Antibody Fv variants against the bacterial ribonuclease VapC: edits, modelled contacts and computed rankings

The target was ribonuclease VapC from Bacteria, the toxin half of a toxin-antitoxin pair, and the binder was an antibody Fv made of a VH and a VL domain. The structures and the rankings below all came from computation; no binding was measured. Residues are numbered sequentially along each chain, not by an antibody scheme.

Target sequence: MSFVLDTDHCVAVLRGRLDVNRFVEPGAMLYITAITVSELIYGAHKSDRPEVHMAAIDELLAAVVVLPFDTSAARQTGQLKDGLRRAGLLPGEADLQIAGIVLSYGHTLVTHNRRHFERVPGLELVDWL

Starting design: VH: EVQLVESGGGLVQPGGSLRLSCAASGFDFSDSLMSWVRQAPGKGLEWVSVIDPDGDTKYADSVKGRFTISRHNSKNTLYLQMNSLRAEDTAVYYCARYRLLGSVWGQGTTVTVSS VL: DIVMTQSPSFLSASVGDRVTITCRASQGVHNIYFAWYQQKPGKAPKLLIYAASNLHSGVPSRFSGSGSGTEFTLTISSLQPEDFATYYCQQGFLGSPWTFGQGTKLEIK

Modelled complex:
């Protein structure tokens, strides 16, 4: 079972508030999406100490695998978007793209924002916070 | 740019008390996890205690009940209150900032517990 | 508690040699929490390797780290005189006490 961390989980890891060892095998790869990278960089630039937060993000990025928004993810996102639009449940574009990436790899999304993703068919969710 | 400066070490008799301080600069102290690590003469490194940004603490079994870690965020200062000191507490005490993937350390302050 | 055991405890080598130090953990440690430190006499430890294999900023490229789970390795590909030091492995995370290996003292010549 492979896990993709959302932004809140990445922030918790960066701040030393989340012990990943409690949830995964010691050698397990940790994944994040390119969309989450964008959100982390945005948060760092908004902060009072951008260079400090950027350095921490760079260390995290060196220790995890970043999943791209590639053609497979884009196909998943497009199909998902149509289905959720017809059901009146369309989330924000960033959440939709995260879901599309995670679905394209068949991984489990780790998120504290279950409301944002619980309506996505076939998306496995866990919350480590 | 990150600086951690320990102070308050000295000579103290067994059963005595001592308070260590660590002045922090160059990072967001109030949002950082902070730790004390000690090294007895000629020995390896031993973790002592940690405090998170919310004030939650953990201690090594060897010091539990005798040592108290605390922080004053507006002063960017970490503290270690050491009570009921024993000869085996003799060490250099380092202040350390937890980083996601490793710690940054100060230069240490020496505590000697002897009769 | 996780016990970290280093091998060897002492190592004597010549300038230019390849040096390998091993750290064994009594339980699995996720790579993100595993680090190597260098300590010179009278100085505080300095971070060398974080997340098992990543060089800390300013660390020479002759240092490298590898391994996962219960066995981790620090390698110095071509030993230099300034590498005389004691090396410690460390596991550290919020959920349990940080622990260090007993140290490996590296002597040149």
């Amino acid at each position: 079972m492979s896990f993709v961390l959302d932004t809140d989980h990445c922030v918790a890891v960066l701040r030393g508030r989340l012990d990943v060892n409690r949830f995964v095998e010691p050698g397990a790869m940790l994944y994040i999406t390119a969309i989450t990278v964008s959100e982390l960089i945005y948060g760092a630039h908004k902060s009072d100490r951008p260079e400090v937060h950027m350095a921490a993000i760079d260390e995290l990025l060196a220790a995890v695998v970043v999943l791209p928004f590639d053609t497979s993810a884009a196909r998943q996102t497009g199909q998902l978007k149509d289905g959720l639009r017809r059901a009146g449940l369309l989330p924000g574009e960033a959440d939709l793209q995260i879901a599309g990436i995670v679905l394209s790899y068949g991984h489990t999304l780790v998120t504290h924002n279950r409301r944002h993703f619980e309506r996505v068919p076939g998306l496995e969710l866990v919350d480590w916070l | 740019e990150v600086q951690l400066v320990e102070s308050g070490g000295g000579l103290v008799q067994p059963g005595g008390s001592l308070r260590l301080s660590c002045a922090a600069s160059g990072f967001d102290f109030s949002d950082s996890l902070m730790s004390w690590v000690r090294q007895a003469p000629g020995k390896g490194l031993e973790w002592v205690s940690v405090i998170d940004p919310d004030g939650d603490t953990k201690y090594a079994d060897s010091v539990k009940g005798r040592f108290t870690i605390s922080r004053h965020n507006s002063k960017n200062t970490l503290y270690l209150q050491m009570n009921s000191l024993r000869a085996e507490d003799t060490a250099v005490y380092y202040c350390a900032r937890y980083r996601l993937l490793g710690s940054v350390w100060g230069q240490g302050t020496t505590v000697t517990v002897s009769s | 508690d996780i016990v970290m055991t280093q091998s060897p405890s002492f190592l004597s080598a010549s300038v230019g040699d390849r040096v390998t130090i091993t750290c064994r953990a009594s339980q699995g440690v996720h790579n993100i929490y595993f680090a190597w430190y260098q300590q010179k006499p009278g100085k505080a430890p300095k971070l060398l390797i974080y997340a098992a294999s990543n060089l800390h900023s300013g660390v020479p490229s002759r240092f490298s780290g590898s391994g996962s789970g219960t066995e981790f390795t620090l390698t110095i590909s071509s030993l230099q005189p300034e590498d005389f030091a004691t090396y410690y492995c460390q596991q550290g995370f919020l959920g349990s006490p940080w622990t260090f290996g007993q140290g490996t003292k590296l002597e040149i010549k």

The site on the target combined helical segments (V13 to R15, V20 and N21, and V52 to A63) with the loops G16 to D19 and V24 to A28, plus strand residue L30 and loop residue R49. Its chemistry was mixed. R15, R17 and R49 were basic, D19, E25, D58 and E59 were acidic, and V13, L14, V20, L30, L60 and several alanines offered nonpolar surface. Each mutant below was made from the working design, meaning the highest-ranked design up to that point.

The first mutant carried VH S103A, in CDR-H3, and VL F93S, in CDR-L3. It ranked higher than the starting design, and both edits were carried forward. No reliable arrangement on the target had been predicted for the start, so there were no old contacts to compare. In the new model VL S93 hydrogen-bonded to target N21, while VH A103 had no lasting contact. A small polar side chain probably suits a polar neighbor such as N21, but the two edits were not separated.

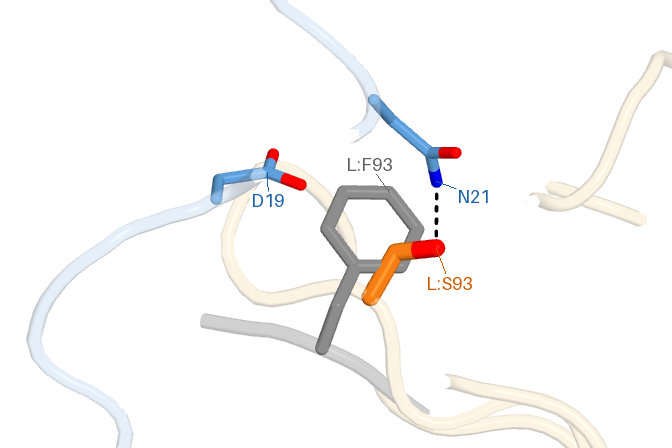
Close-up of VL F93S near target D19 and N21, with the old side chain in gray, the new one in orange and the target's residues in blue. Only one of the repeated predictions is pictured each time, with dashes for its possible hydrogen bonds; the text counts only contacts that most of the models share.

VH Y98T, in CDR-H3, was then paired with VL Y33M, in CDR-L1. This mutant ranked far lower, and the working design stayed as it was. VH Y98 had packed against target G16. VL Y33 had hydrogen-bonded through its side chain to the backbone of target L18 and V20, and had packed on D19, V20 and N21. The mutant gave no trustworthy pose. Methionine cannot replace tyrosine's hydrogen bonds, which may have contributed, though the threonine could also have done harm.

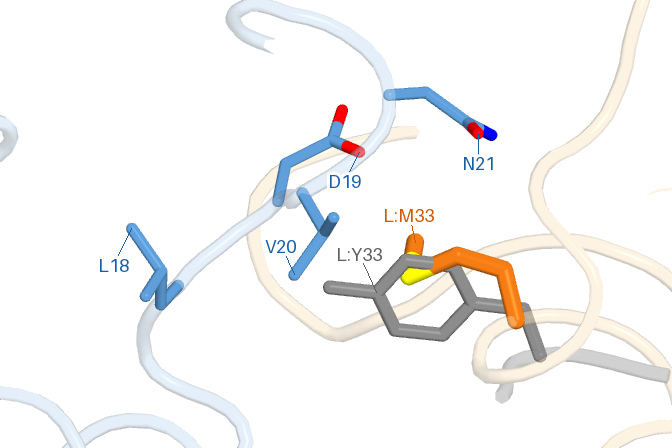
Close-up of VL Y33M, with target L18, D19, V20 and N21 drawn.

The next pair was VH R99N, in CDR-H3, and VL L94W, in CDR-L3. Together they were computed to be strongly unfavorable and were not kept. In the working design, VH R99 formed a salt bridge with target E59, and VL L94 lay against target G16, R17, L18 and D19. No dependable pose was predicted for the mutant. Asparagine is uncharged and cannot form that salt bridge, a likely part of the loss, but the larger tryptophan was changed at the same time.

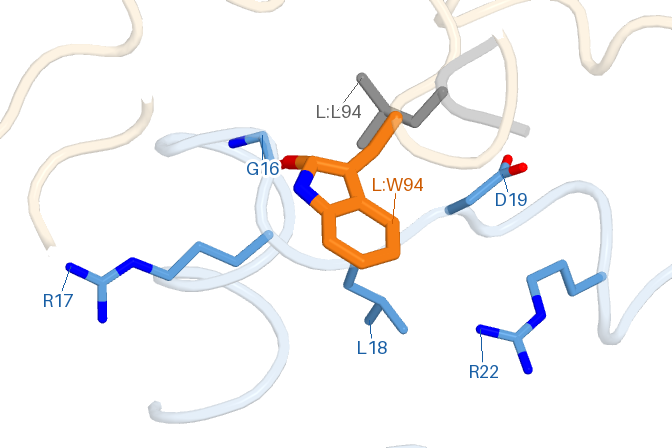
Close-up of VL L94W, with target G16, R17, L18, D19 and R22 drawn.

VH L101A, in CDR-H3, was tested alone. It ranked higher and became part of the working design. Neither the leucine nor the alanine had a lasting target contact. Elsewhere, VH R99 gained packing on target A56 and VH L100 on E59, while VH P53 lost its packing on R17 and VH Y98 its packing on G16. With gains and losses side by side, the contacts do not settle why the edit helped.

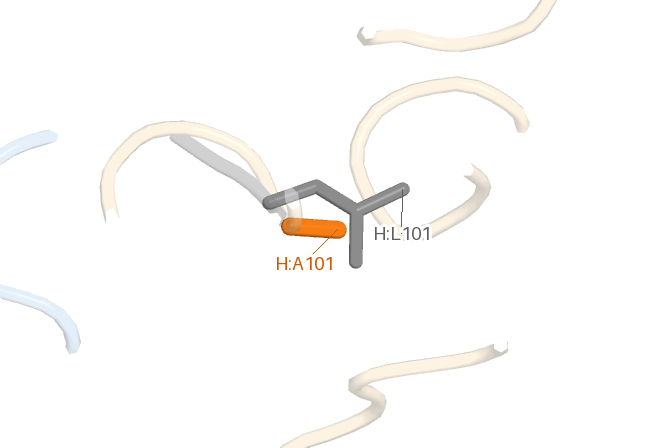
Close-up of VH L101A, where no target residue is close enough to be drawn.

The following mutant combined VL I32M, in CDR-L1, with VL Y50W, a framework position. It ranked far lower, so neither edit was retained. VL I32 had packed on target V20 and L30; methionine in its place made only marginal contact with the nonpolar residues there. VL W50 kept the packing on target E59 and added A62. VH L100 also gained L60, but VL N54 lost A62 and VL L94 lost L18. The weaker fit of the flexible methionine may have outweighed the gains, although the pair leaves the cause open.

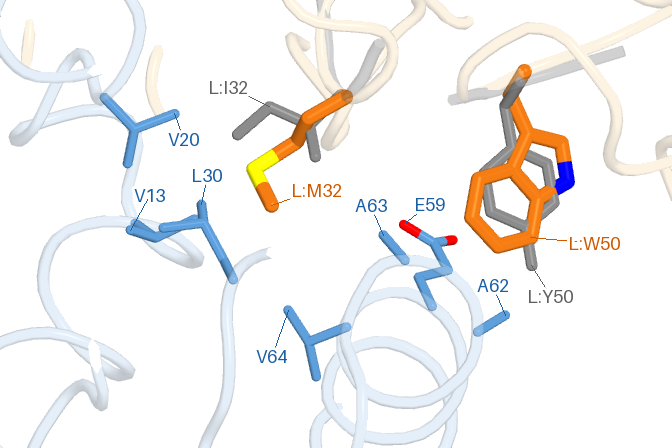
Close-up of VL I32M and Y50W, with target V13, V20, L30, E59, A62, A63 and V64 drawn.

VL Y50W appeared again, this time with VL Y33F. The pair ranked lower, and the working design did not change. Phenylalanine at VL 33 lost the hydrogen bonds to the backbone of target L18 and V20, and packed on V13 and V20 instead of V20 and N21. VL W50 again reached A62 as well as E59. VH L100, VH A101 and VL H30 gained packing, while VH F27 lost a backbone hydrogen bond to target R49, VH D31 its packing on R15 and VH R99 its packing on A56. Losing tyrosine's hydroxyl is a plausible cost, though not an isolated one.

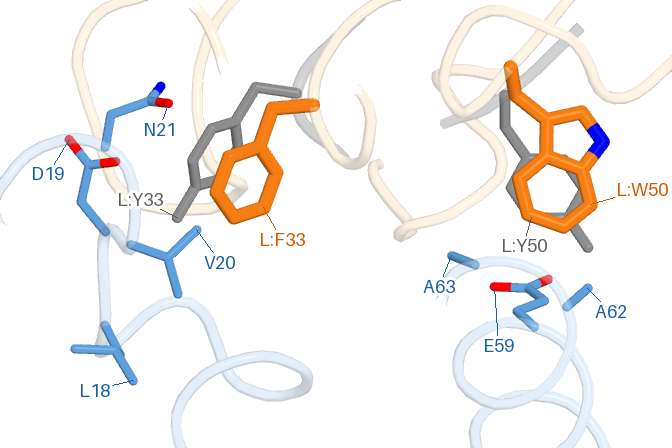
Close-up of VL Y33F and Y50W, with target L18, D19, V20, N21, E59, A62 and A63 drawn.

VH D31E, in CDR-H1, was joined to VL S93G, in CDR-L3. The result ranked far lower and was set aside. VH E31 kept both the packing on target R15 and the salt bridge with it. VL G93 lost the hydrogen bond that S93 had made to target N21, leaving only slight contact with D19 and N21, and the VH F27 backbone hydrogen bond to R49 also disappeared. Glycine has no side chain to offer a polar partner, so the change at VL 93 is the more visible loss.

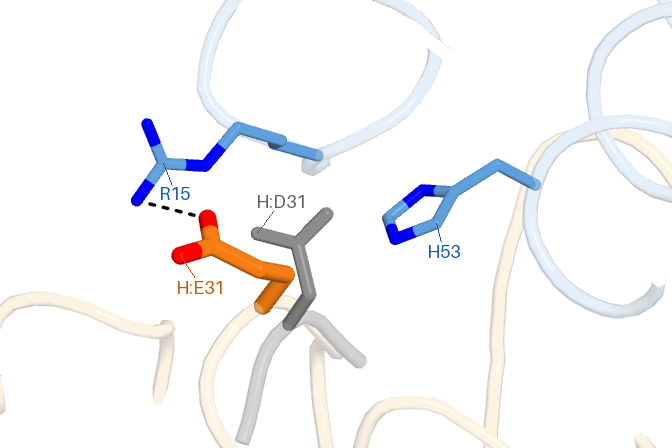
Close-up of VH D31E, with target R15 and H53 drawn.

Two neighboring CDR-L1 edits, VL I32M and VL Y33F, came next. This mutant was computed to be strongly unfavorable, and neither edit was adopted. The working design had VL I32 on target V20 and L30, and VL Y33 hydrogen-bonded to the backbone of L18 and V20 while packing on V20 and N21. With no reliable pose for the mutant, its new contacts cannot be read, and the pair does not show which edit mattered more.

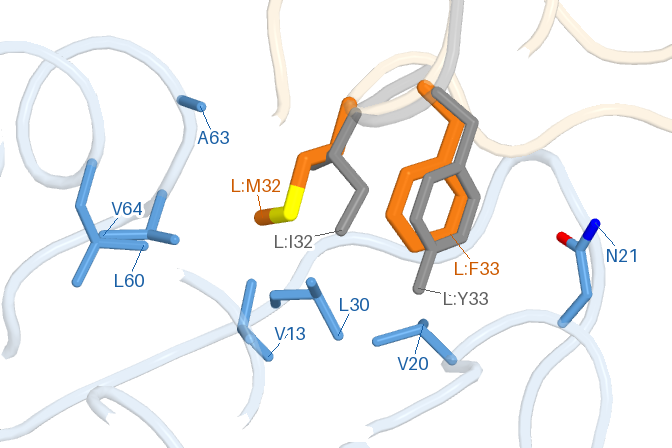
Close-up of VL Y33F and I32M, the variant laid onto the earlier design's pose, with target V13, V20, N21, L30, L60, A63 and V64 drawn.

VL Y33F was also made by itself. Far lower was its ranking too, and tyrosine stayed. The only change was the removal of one hydroxyl, and with it the ability to hydrogen-bond to the backbone of target L18 and V20. The model no longer settled on a clear pose. In this background, then, the hydroxyl appeared to matter.

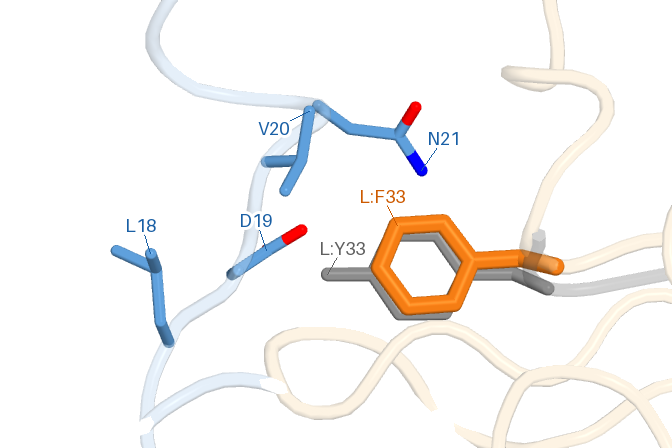
Close-up of VL Y33F, with target L18, D19, V20 and N21 drawn.

The next mutant paired VH D31Y, in CDR-H1, with VL N31A, in CDR-L1. It ranked lower, and the working design was kept. VH Y31 still packed on target R15 but no longer formed a salt bridge with it. VL 31 was only lightly in contact with target P26 before and after. The lost negative charge opposite an arginine is the likelier explanation, with the caveat that two residues changed.

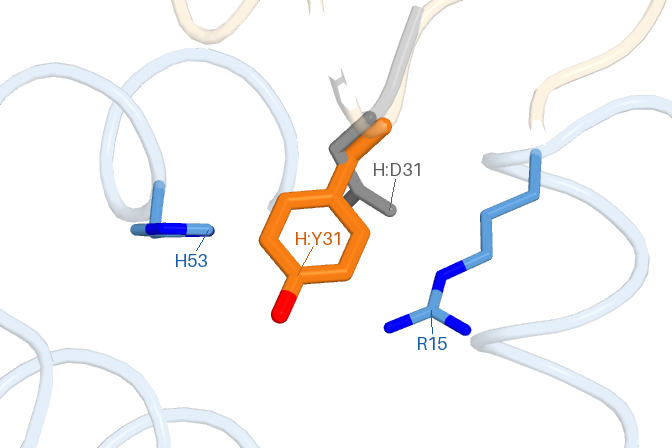
Close-up of VH D31Y, with target R15 and H53 drawn.

VL V29A, in CDR-L1, was a single edit. It ranked lower and was dropped. Both side chains only grazed target N21 and P26, so the direct contact says little. The surroundings shifted: VL S93 exchanged its hydrogen bond to N21 for one to D19, VH L100 moved its packing from E59 to L60, and the VH F27 backbone hydrogen bond to R49 was lost. Alanine's smaller size may have loosened the loop's support, but this is uncertain.

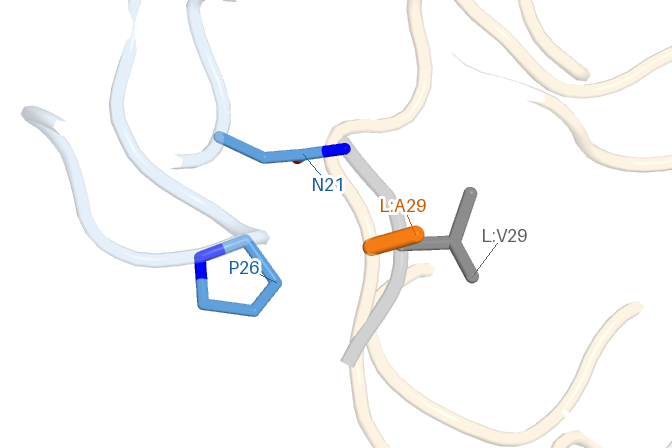
Close-up of VL V29A, with target N21 and P26 drawn.

VH L33F, in CDR-H1, and VH D52Y, in CDR-H2, were introduced together. Despite more contacts, the mutant ranked far lower and was rejected. VH L33 had touched target R15 and G16 only lightly; F33 packed on G16, L18 and D19 and made a backbone-to-backbone hydrogen bond with G16. VH D52 had lightly touched R15 and R17; Y52 hydrogen-bonded to D19 and packed on D19 and R22. The whole pose had shifted, so these were contacts of a different arrangement, perhaps one imposed by the two bulky rings.

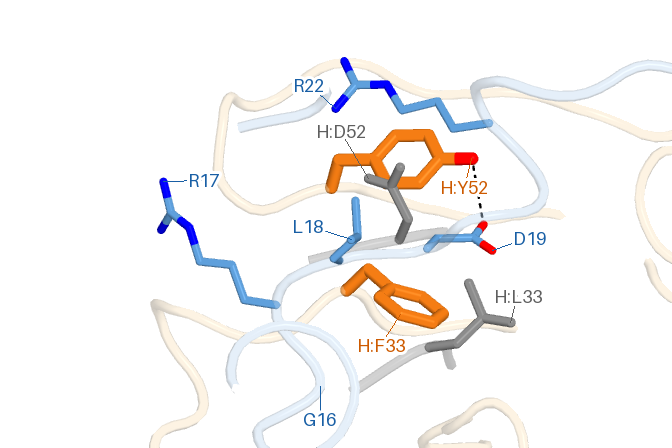
Close-up of VH L33F and D52Y, the old binder laid onto the new pose, with target G16, R17, L18, D19 and R22 drawn.

VH R99P, in CDR-H3, was tested with nothing else changed. It was computed to be strongly unfavorable, and arginine remained. VH R99 had packed on target A56 and E59 and formed a salt bridge with E59. Proline has no charge and cannot form that bridge, and no firm pose was predicted.

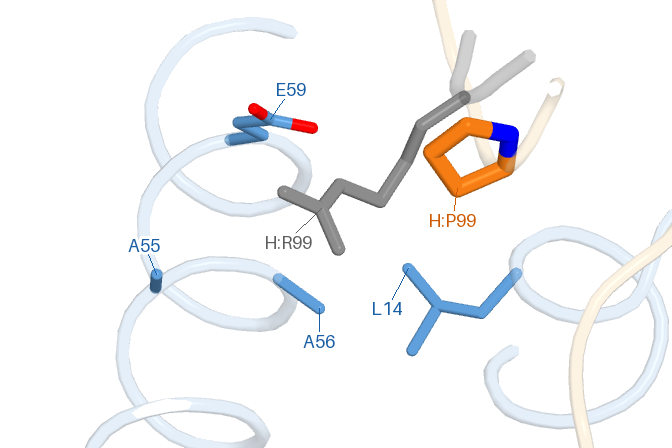
Close-up of VH R99P, with target L14, A55, A56 and E59 drawn.

VH L33Q was combined with VL N54S, in CDR-L2. The pair ranked far lower and went no further. VH L33 had only brushed target R15 and G16, whereas VL N54 had packed on A62. Serine is shorter than asparagine and may have reached A62 less well, but the mutant's pose was not dependable and the two effects cannot be separated.

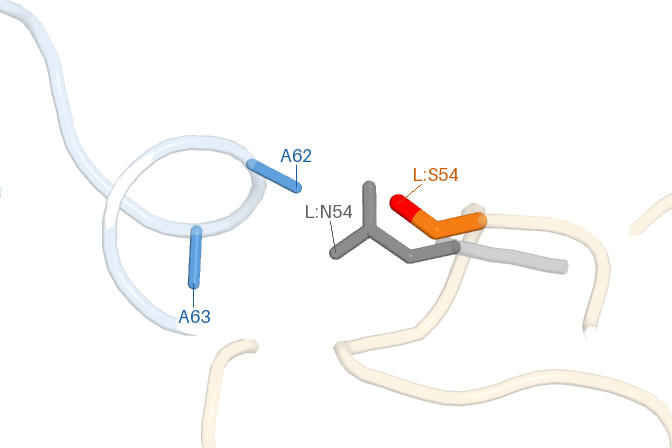
Close-up of VL N54S, the variant laid onto the earlier design's pose, with target A62 and A63 drawn.

VL Y33F returned in company with VL G92S, in CDR-L3. This mutant ranked far higher, and both edits entered the working design. VL F33 gave up the hydrogen bonds to the backbone of target L18 and V20 but packed on D19, V20 and N21. VL S92, like G92, had no lasting target contact. VH D52 gained packing on R17, and VH L100 on L60. Since Y33F alone had ranked far lower, the benefit depended on the company of G92S; the contacts do not show how.

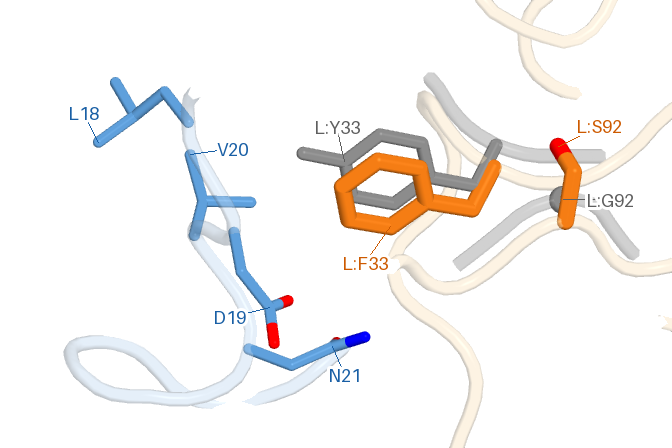
Close-up of VL Y33F and G92S, with target L18, D19, V20 and N21 drawn.

VH D31W and VL L94F were then combined. The mutant ranked far lower, and neither edit was kept. VH W31 packed on target V11, L14, R15 and H53 but lost the salt bridge with R15. VL F94 kept R17 and D19 but lost L18. VL F33 also lost its packing on D19, and VL G95 its backbone hydrogen bond to D19. The added aromatic surface evidently did not compensate in the model, perhaps because a charge pair had gone.

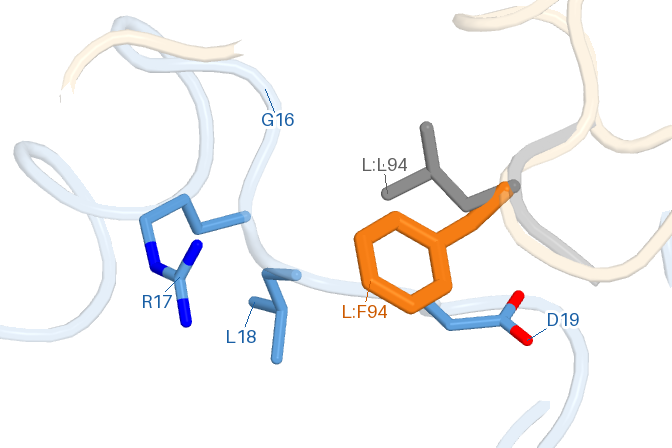
Close-up of VL L94F, with target G16, R17, L18 and D19 drawn.

The best design overall was therefore the one carrying VH L101A and S103A with VL Y33F, G92S and F93S. It ranked far higher than the start, and its predicted interface was confident.

Final design: VH: EVQLVESGGGLVQPGGSLRLSCAASGFDFSDSLMSWVRQAPGKGLEWVSVIDPDGDTKYADSVKGRFTISRHNSKNTLYLQMNSLRAEDTAVYYCARYRLAGAVWGQGTTVTVSS VL: DIVMTQSPSFLSASVGDRVTITCRASQGVHNIFFAWYQQKPGKAPKLLIYAASNLHSGVPSRFSGSGSGTEFTLTISSLQPEDFATYYCQQSSLGSPWTFGQGTKLEIK

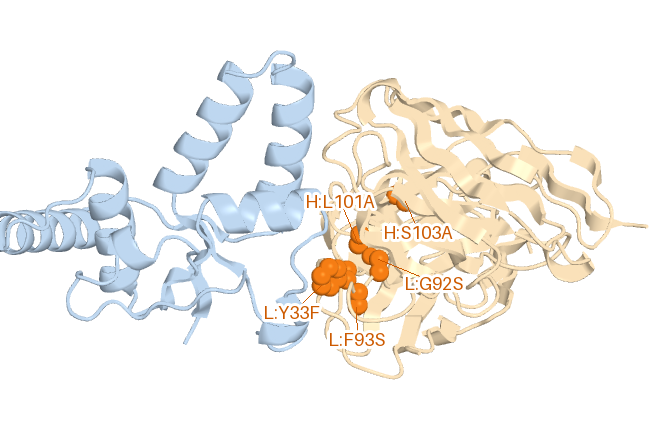
The whole final complex, with the target in pale blue, the binder in pale orange and the side chains that differ from the start as orange spheres.

The predictions favor a binder that answers this target's charges. Acidic VH side chains suit its arginines: D31 paired with R15, D52 and D56 with R17, and D54 with both. Replacing D31 by tyrosine or tryptophan removed its salt bridge and ranked lower, though always beside a second edit; glutamate kept the bridge, and its failure came alongside S93G. At VH 99 a basic residue is favored opposite E59. Proline alone ranked far lower there, and asparagine did so in a pair.

On the VL side, the predictions favor compact nonpolar side chains at 32, against V20 and L30, and at 94, against R17, L18 and D19. Methionine at 32 and larger aromatics at 94 ranked far lower, always in pairs. Position 93 seems to want a small polar residue near N21, and V29 is better left alone. VL 33 depends on context: phenylalanine failed alone but succeeded with G92S, while methionine failed in a pair. VH L101A shows that an edit without target contact can still help.

What to avoid, on these predictions, is giving up a charge pair for aromatic bulk, or judging a mutant by how much it touches.